Side-chain replacements in a minibinder against a HicA family toxin

The site on this type II toxin-antitoxin system HicA family toxin, from a Syntrophaceae bacterium, poses a problem of mixed chemistry. Its strands display hydrophobic side chains among acidic and basic ones, so a binder must cover the former without burying an unpaired charge. All structures and outcomes here are computed predictions, untested by experiment.

Target sequence: MQISLERGAMICNRFLVFSLPFLFPSGTLSYVNKKQRKTLADIYEKPTRCDVSWRAVESLFKAIGADIFEGRGSRVSVVFDQRVLDIHKPHPSGEMKKYAVEKIRDFLAVIGVKP

Starting binder, 67 residues: EIKKLVRRIIEKLGVSDGELYELLERFLESTKNEEFLKSIERMIDDFSKEDFREFIIKQLRRFLASQ

The predicted pose of the binder on its target:
Amino acid sequence: MQISLERGAMICNRFLVFSLPFLFPSGTLSYVNKKQRKTLADIYEKPTRCDVSWRAVESLFKAIGADIFEGRGSRVSVVFDQRVLDIHKPHPSGEMKKYAVEKIRDFLAVIGVKP
Amino acid sequence: EIKKLVRRIIEKLGVSDGELYELLERFLESTKNEEFLKSIERMIDDFSKEDFREFIIKQLRRFLASQ
């Protein structure tokens, strides 16, 4: 009988991420990786970039611990702590419309996630 | 307002249960975020029954865990 999660255990960084951004001042999340931090910085860059990929945005939201729900067609809803972002993911090009990047930036600011 | 939204949620889920009605009412009353309530209304229209159920179940589980 072994229930050892302490050693080498996955302290679920996603679970702690849910707590840390909400309880602490705005700032960069320590457990997002380098690519994800770059994506976060790119989203905040002005003028709004046109080369931010949906896959990068999706990866960032998952690391933050947001839930992603796909609707009809290209519709996506991102849910974090009773806040919902409704956007359209790009078609096969894979890059977000500037308008969508601006909505994502505003949403990240509201939930306290800044580069 | 809250009661109307609960009825819409139950209609979307296709399940009629007094305990669920009361739980949803308590959950929605506990939120102080009008924007979130409006988002739920949009989700009723935009999500499939299955996706909306997944969303609601997650919210209710989190609410119950917080009690």
């Amino acid at each position: 009988m072994q229930i050892s999660l302490e050693r080498g255990a996955m302290i679920c960084n996603r679970f702690l991420v849910f707590s840390l951004p909400f309880l602490f001042p705005s700032g960069t999340l320590s457990y997002v990786n380098k690519k994800q931090r770059k994506t976060l910085a790119d989203i905040y860059e002005k003028p709004t970039r046109c080369d931010v990929s949906w896959r990068a945005v999706e990866s960032l939201f998952k690391a933050i611990g947001a839930d992603i729900f796909e609707g009809r067609g290209s519709r996506v809803s991102v849910v974090f702590d009773q806040r919902v972002l409704d956007i359209h993911k790009p078609h096969p090009s894979g890059e977000m419309k500037k308008y969508a990047v601006e909505k994502i930036r505003d949403f990240l600011a509201v939930i306290g996630v800044k580069p | 307002e809250i009661k109307k939204l609960v009825r819409r949620i139950i209609e979307k889920l296709g399940v009629s249960d007094g305990e669920l009605y009361e739980l949803l009412e308590r959950f929605l009353e506990s939120t102080k975020n009008e924007e979130f309530l409006k988002s739920i209304e949009r989700m009723i229209d935009d999500f499939s029954k299955e996706d909306f159920r997944e969303f609601i179940i997650k919210q209710l589980r989190r609410f119950l865990a917080s009690q």

The starting binder engages the site mainly through helices 3 and 4. Its Phe36, Ser39 and Met43 rest on target Val84, and its Phe47, Glu54 and Phe55 on target Phe69. Binder Arg42 pairs with target Asp86, Asp46 with target Arg75, and Lys58 and Arg62 with target Asp67. Every replacement is in the binder, and each variant is made from and compared with the running best, initially the starting design.

The first variant, p.Phe36Val with p.Arg42Thr, scores below the starting design. No reliable pose emerges. Both replacements shorten helix 3 side chains, probably weakening the packing on target Gln82 and Val84 while removing the charge that pairs with target Asp86.

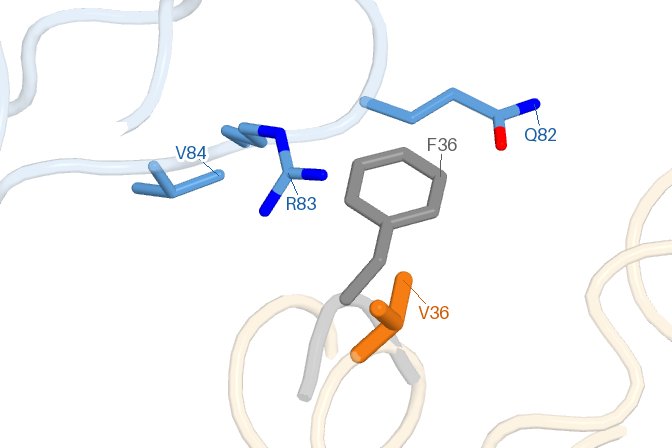
Superposed view of p.Phe36Val near target Gln82, Arg83 and Val84, with the old side chain gray, the new one orange and target residues blue. In every panel, a dashed line is a polar contact in that particular model; the text counts only contacts that most of the models share.

With p.Thr31Val and p.Asp51Glu, the modelled interface improves, and this variant becomes the running best. Loop residue 31 gives up its hydrogen bond to target Gln82 and now only grazes it. In helix 4, Glu51 skims target Phe69 and Glu70, as aspartate did. These contacts do not explain the gain.

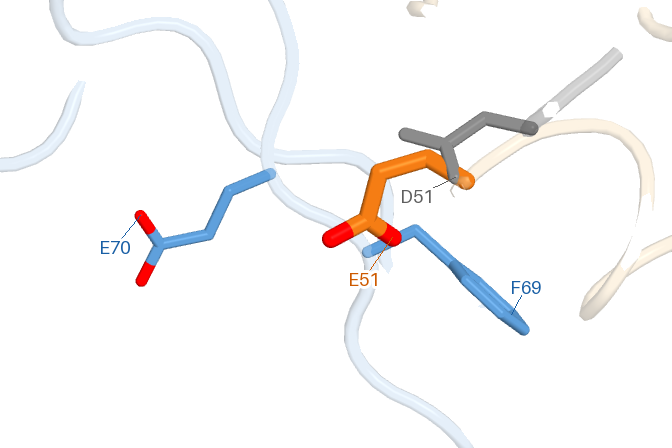
Replacement p.Asp51Glu beside target Phe69 and Glu70.

Combining p.Phe36His with p.Arg62Glu has a strongly negative predicted effect. The binder's placement becomes uncertain. Histidine offers target Val84 a smaller, more polar ring, and glutamate in helix 4 would repel target Asp67, which arginine attracted. Either could be responsible.

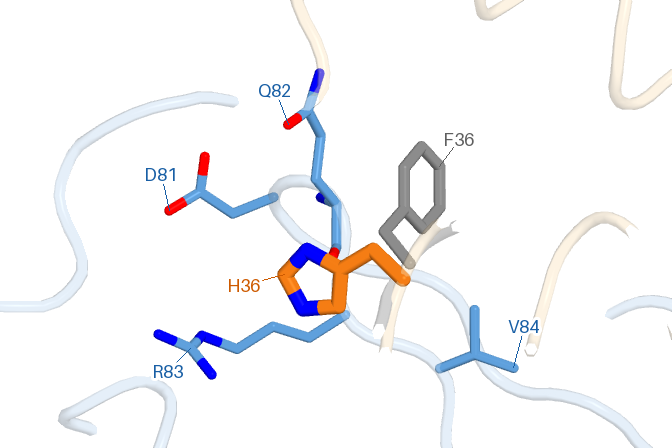
Superposed view of p.Phe36His near target Gln82 and Val84.

The modelled interface deteriorates sharply with p.Asn33Gly and p.Phe36Asp. No dependable pose remains. Glycine cannot supply the side-chain hydrogen bond from this loop to the backbone of target Gln82, and aspartate would be costly to strip of water against target Val84.

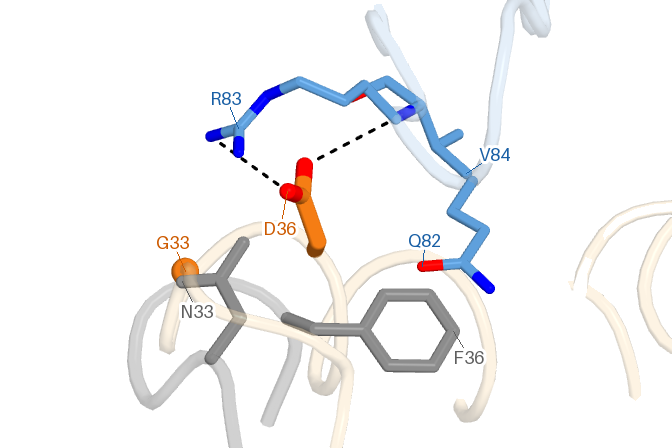
Replacements p.Phe36Asp and p.Asn33Gly near target Gln82, Arg83 and Val84.

A variant carrying p.Arg42Glu and p.Lys58Pro scores far below the running best. Both original residues form salt bridges, and without them the model settles on no arrangement. Glu42 would face the like charge of target Asp86, while proline removes a partner of target Asp67 and may distort helix 4.

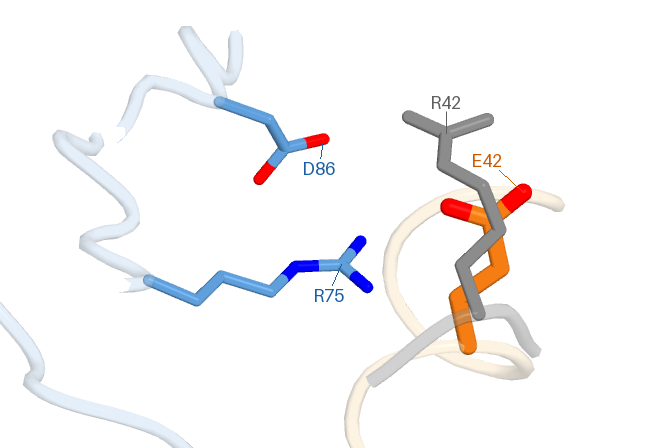
Replacement p.Arg42Glu near target Arg75 and Asp86.

For p.Met43Asp with p.Arg62Tyr, the predicted effect is strongly negative. The pose is unresolved. In the running best, Met43 of helix 3 only brushes target Val79, but a carboxylate may be unwelcome in that nonpolar neighbourhood. Tyrosine, being neutral, cannot reproduce the salt bridge from Arg62 to target Asp67.

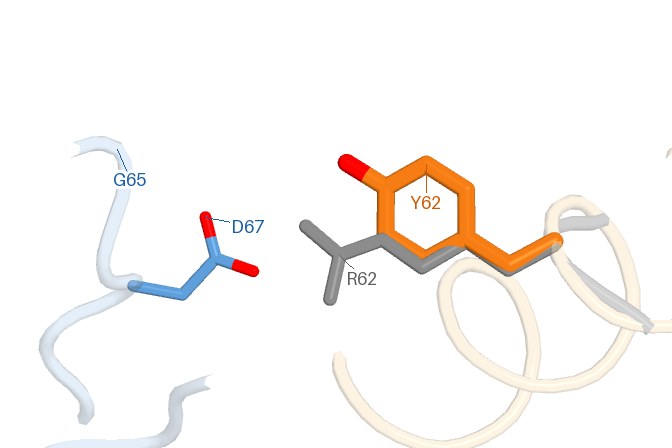
Superposed view of p.Arg62Tyr near target Gly65 and Asp67.

The next variant pairs the reversion p.Glu51Asp with p.Gln59Arg and scores below the running best. Residue 51 keeps its faint contacts. Gln59 in helix 4 hardly reached target Val79, whereas arginine lies against target Asp81 and hydrogen-bonds to its backbone. The pose moves, however, and binder Lys58 stops packing on target Asp67, a loss that may offset the new bond.

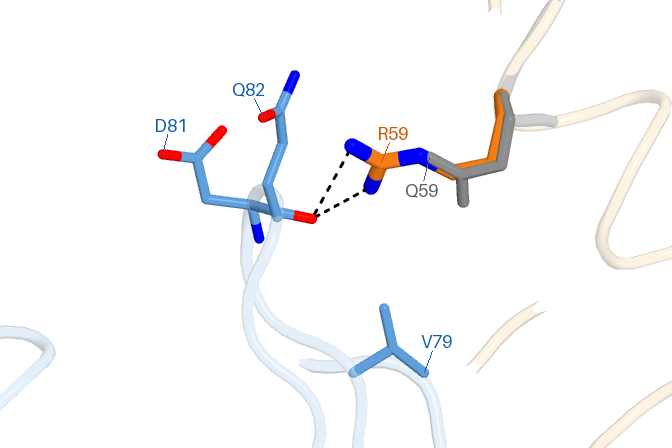
Superposed view of p.Gln59Arg near target Val79, Asp81 and Gln82.

Introducing p.Phe36Tyr and p.Asp45Gln leaves the modelled interface about level, and neither is retained. Tyrosine preserves the packing on target Gln82 and Val84 and adds Val79, while residue 45 in helix 3 loses its slight touch on target Arg72. As the binder shifts, its Met43 and Glu51 settle onto target Phe69, but its Glu54 leaves that ring, and the Lys58 packing and Arg62 salt bridge at target Asp67 disappear. Gains and losses seem to cancel.

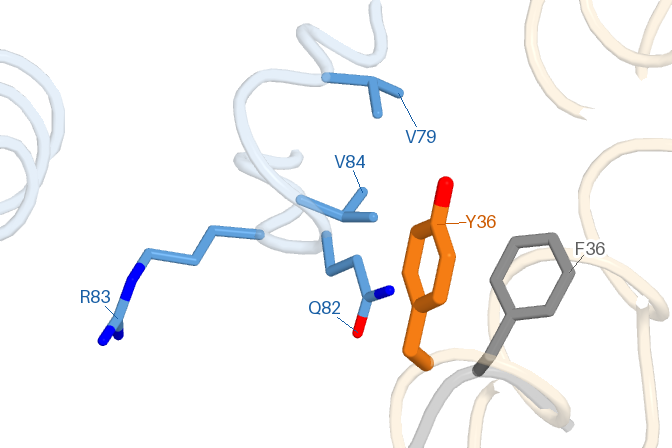
Replacement p.Phe36Tyr beside target Val79, Gln82 and Val84.

With p.Val31Glu and p.Asp46Ser, the modelled interface deteriorates greatly. No convincing pose is found. In the running best, Asp46 of helix 3 pairs with target Arg75 and makes a backbone hydrogen bond with target Arg72. Serine could keep the backbone bond but not the ion pair. The new charge at position 31, near target Gln82, may also contribute.

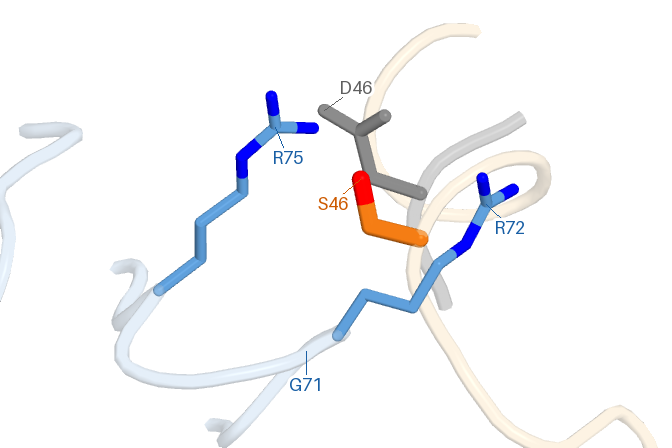
Superposed view of p.Asp46Ser near target Gly71, Arg72 and Arg75.

The predicted effect of p.Phe36Leu with p.Asp46Glu is large and negative. Although leucine stays hydrophobic and glutamate stays acidic, the complex is no longer well defined. This suggests that shape matters at one or both positions: a flat ring against target Val84, or a short reach to target Arg75.

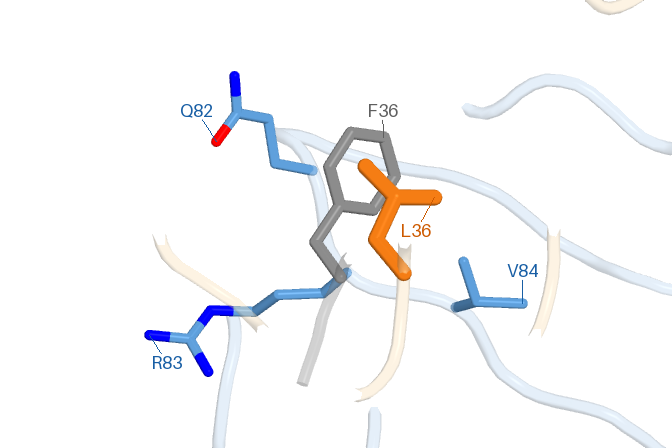
Replacement p.Phe36Leu near target Gln82, Arg83 and Val84.

Together, p.Val31Lys and p.Ser66Met score far below the running best. The model cannot place the binder reliably, yet Val31 only grazed target Gln82, and Ser66, late in helix 4, had no stable contact. The contacts leave this unexplained, though both charged residues tried at position 31 accompany large declines.

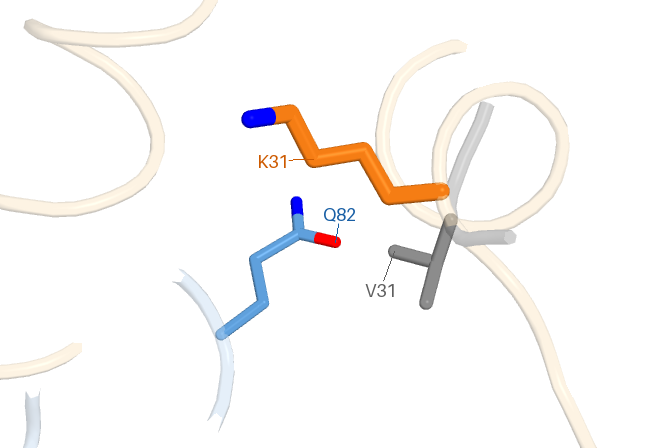
Superposed view of p.Val31Lys near target Gln82.

When p.Phe36Tyr is combined with p.Phe55Val, the modelled interface deteriorates severely. The pose becomes indeterminate. Because Tyr36 was tolerated in another pairing, suspicion falls on position 55 in helix 4, where valine is probably too small to span target Phe69 and Val79 as phenylalanine does.

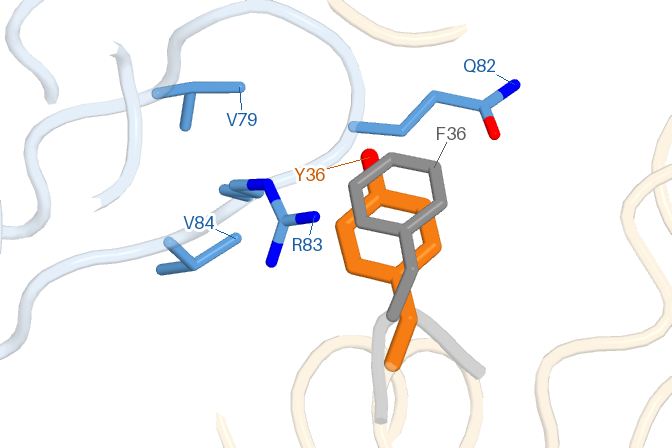
Superposed view of p.Phe36Tyr near target Val79, Gln82 and Val84.

Replacements p.Leu20Ile and p.Phe36Arg have a strongly negative predicted effect. No trustworthy pose results. Leu20 in helix 2 has no regular target contact, so any influence would probably come through the binder's fold. Arginine would put a flexible, charged group where a ring covered target Val84.

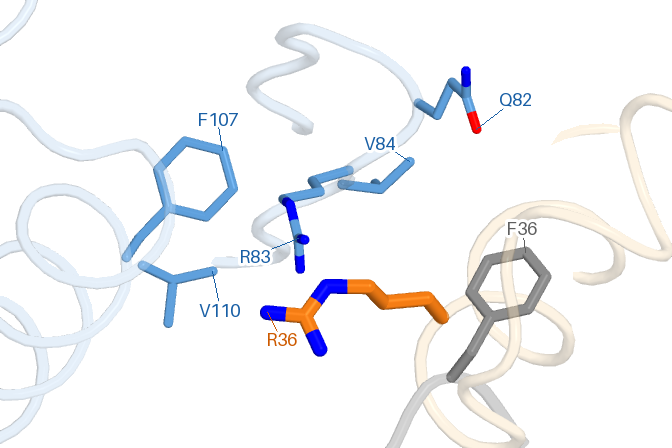
Replacement p.Phe36Arg near target Gln82, Arg83 and Val84.

A variant with p.Glu51Val and p.Glu54Trp scores below the running best. Val51 now packs on target Phe69, but Trp54, also in helix 4, fails to keep glutamate's contact with that ring. In the shifted pose, binder Asn33, Phe36 and Met43 gain contacts with target Gln82, Val79 and Phe69, respectively. Lys58 packing and the Arg62 salt bridge at target Asp67 are lost, and the added contacts apparently do not compensate.

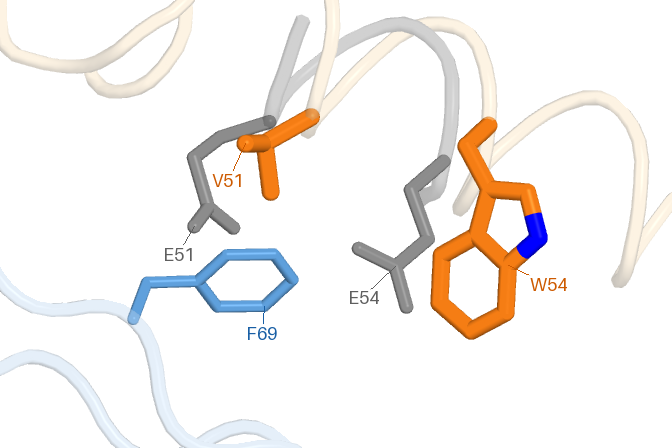
Superposed view of p.Glu51Val and p.Glu54Trp near target Phe69.

With p.Phe47Leu and p.Ile57Glu, the modelled interface improves greatly, making this the running best. In the loop after helix 3, Phe47 lay against target Phe69, Gly71 and Ser77; leucine keeps only Phe69. Glu57 in helix 4 packs on target Ile3, whereas isoleucine had no lasting contact. The pose shifts, perhaps because the smaller leucine allows a better fit or because glutamate suits a partly exposed position. Their contributions cannot be separated.

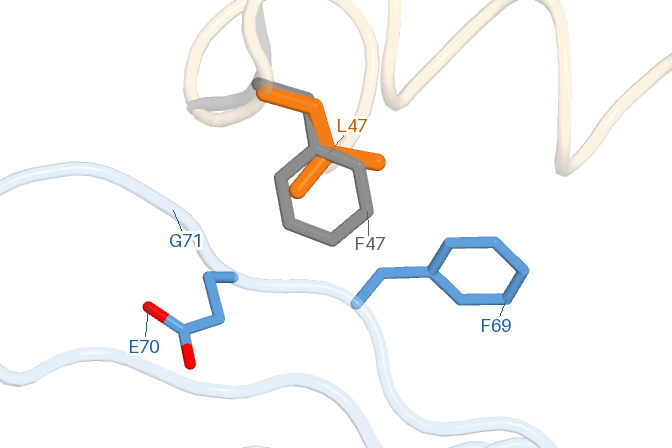
Superposed view of p.Phe47Leu beside target Phe69, Glu70 and Gly71.

For p.Glu51Lys with p.Glu54Phe, the predicted effect is negative. Lys51 turns a glancing contact into a hydrogen bond to the backbone of target Glu70, and Phe54 packs on target Phe69 as glutamate did. Binder Arg62, however, loses its salt bridge to target Asp67, which may contribute to the decline.

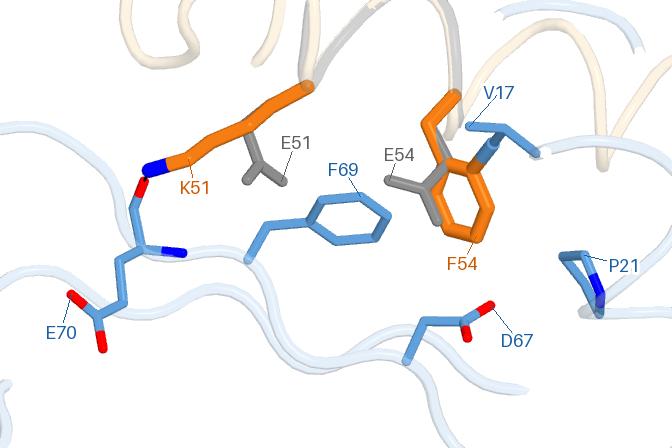
Superposed view of p.Glu54Phe and p.Glu51Lys near target Asp67, Phe69 and Glu70.

The best design overall carries p.Thr31Val, p.Phe47Leu, p.Asp51Glu and p.Ile57Glu. It scores far above the starting design, and its interface is predicted with confidence.

Final binder: EIKKLVRRIIEKLGVSDGELYELLERFLESVKNEEFLKSIERMIDDLSKEEFREFIEKQLRRFLASQ

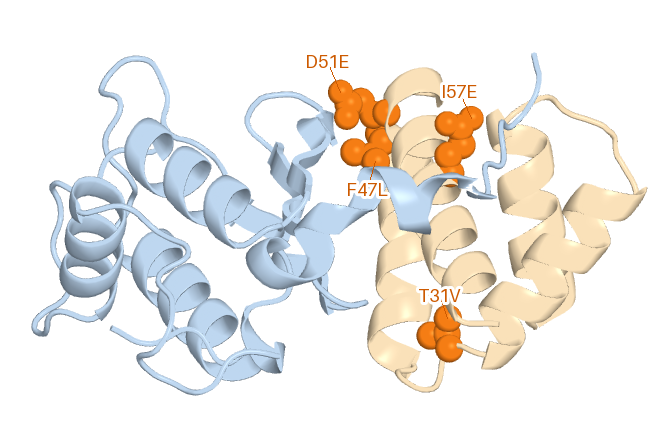
The whole final complex, with the target pale blue, the binder pale orange and side chains that differ from the start as orange spheres.

For this target, the predictions favor hydrophobic packing bordered by matched charges, although paired replacements make each assignment an inference. Binder position 36 appears to need a large aromatic ring against target Gln82 and Val84, phenylalanine or possibly tyrosine, supported by Ser39 and Met43. Phe55 covers target Phe69 and Val79, with Leu47 and Glu54 also resting on Phe69. Around this core, the favored design places Arg42 at target Asp86, the short acid Asp46 at target Arg72 and Arg75, and Lys58 and Arg62 at target Asp67. At the edges, it uses Val31 against target Gln82 and Glu57 against target Ile3.

The predictions disfavor smaller or charged residues at binder position 36, a small residue at 55, charge at 31, an acid at 43, large aromatics at 54 and proline at 58. They also argue against neutralizing or reversing the paired charges. No variant that gains new contacts while loosening those at target Asp67 scores above the running best.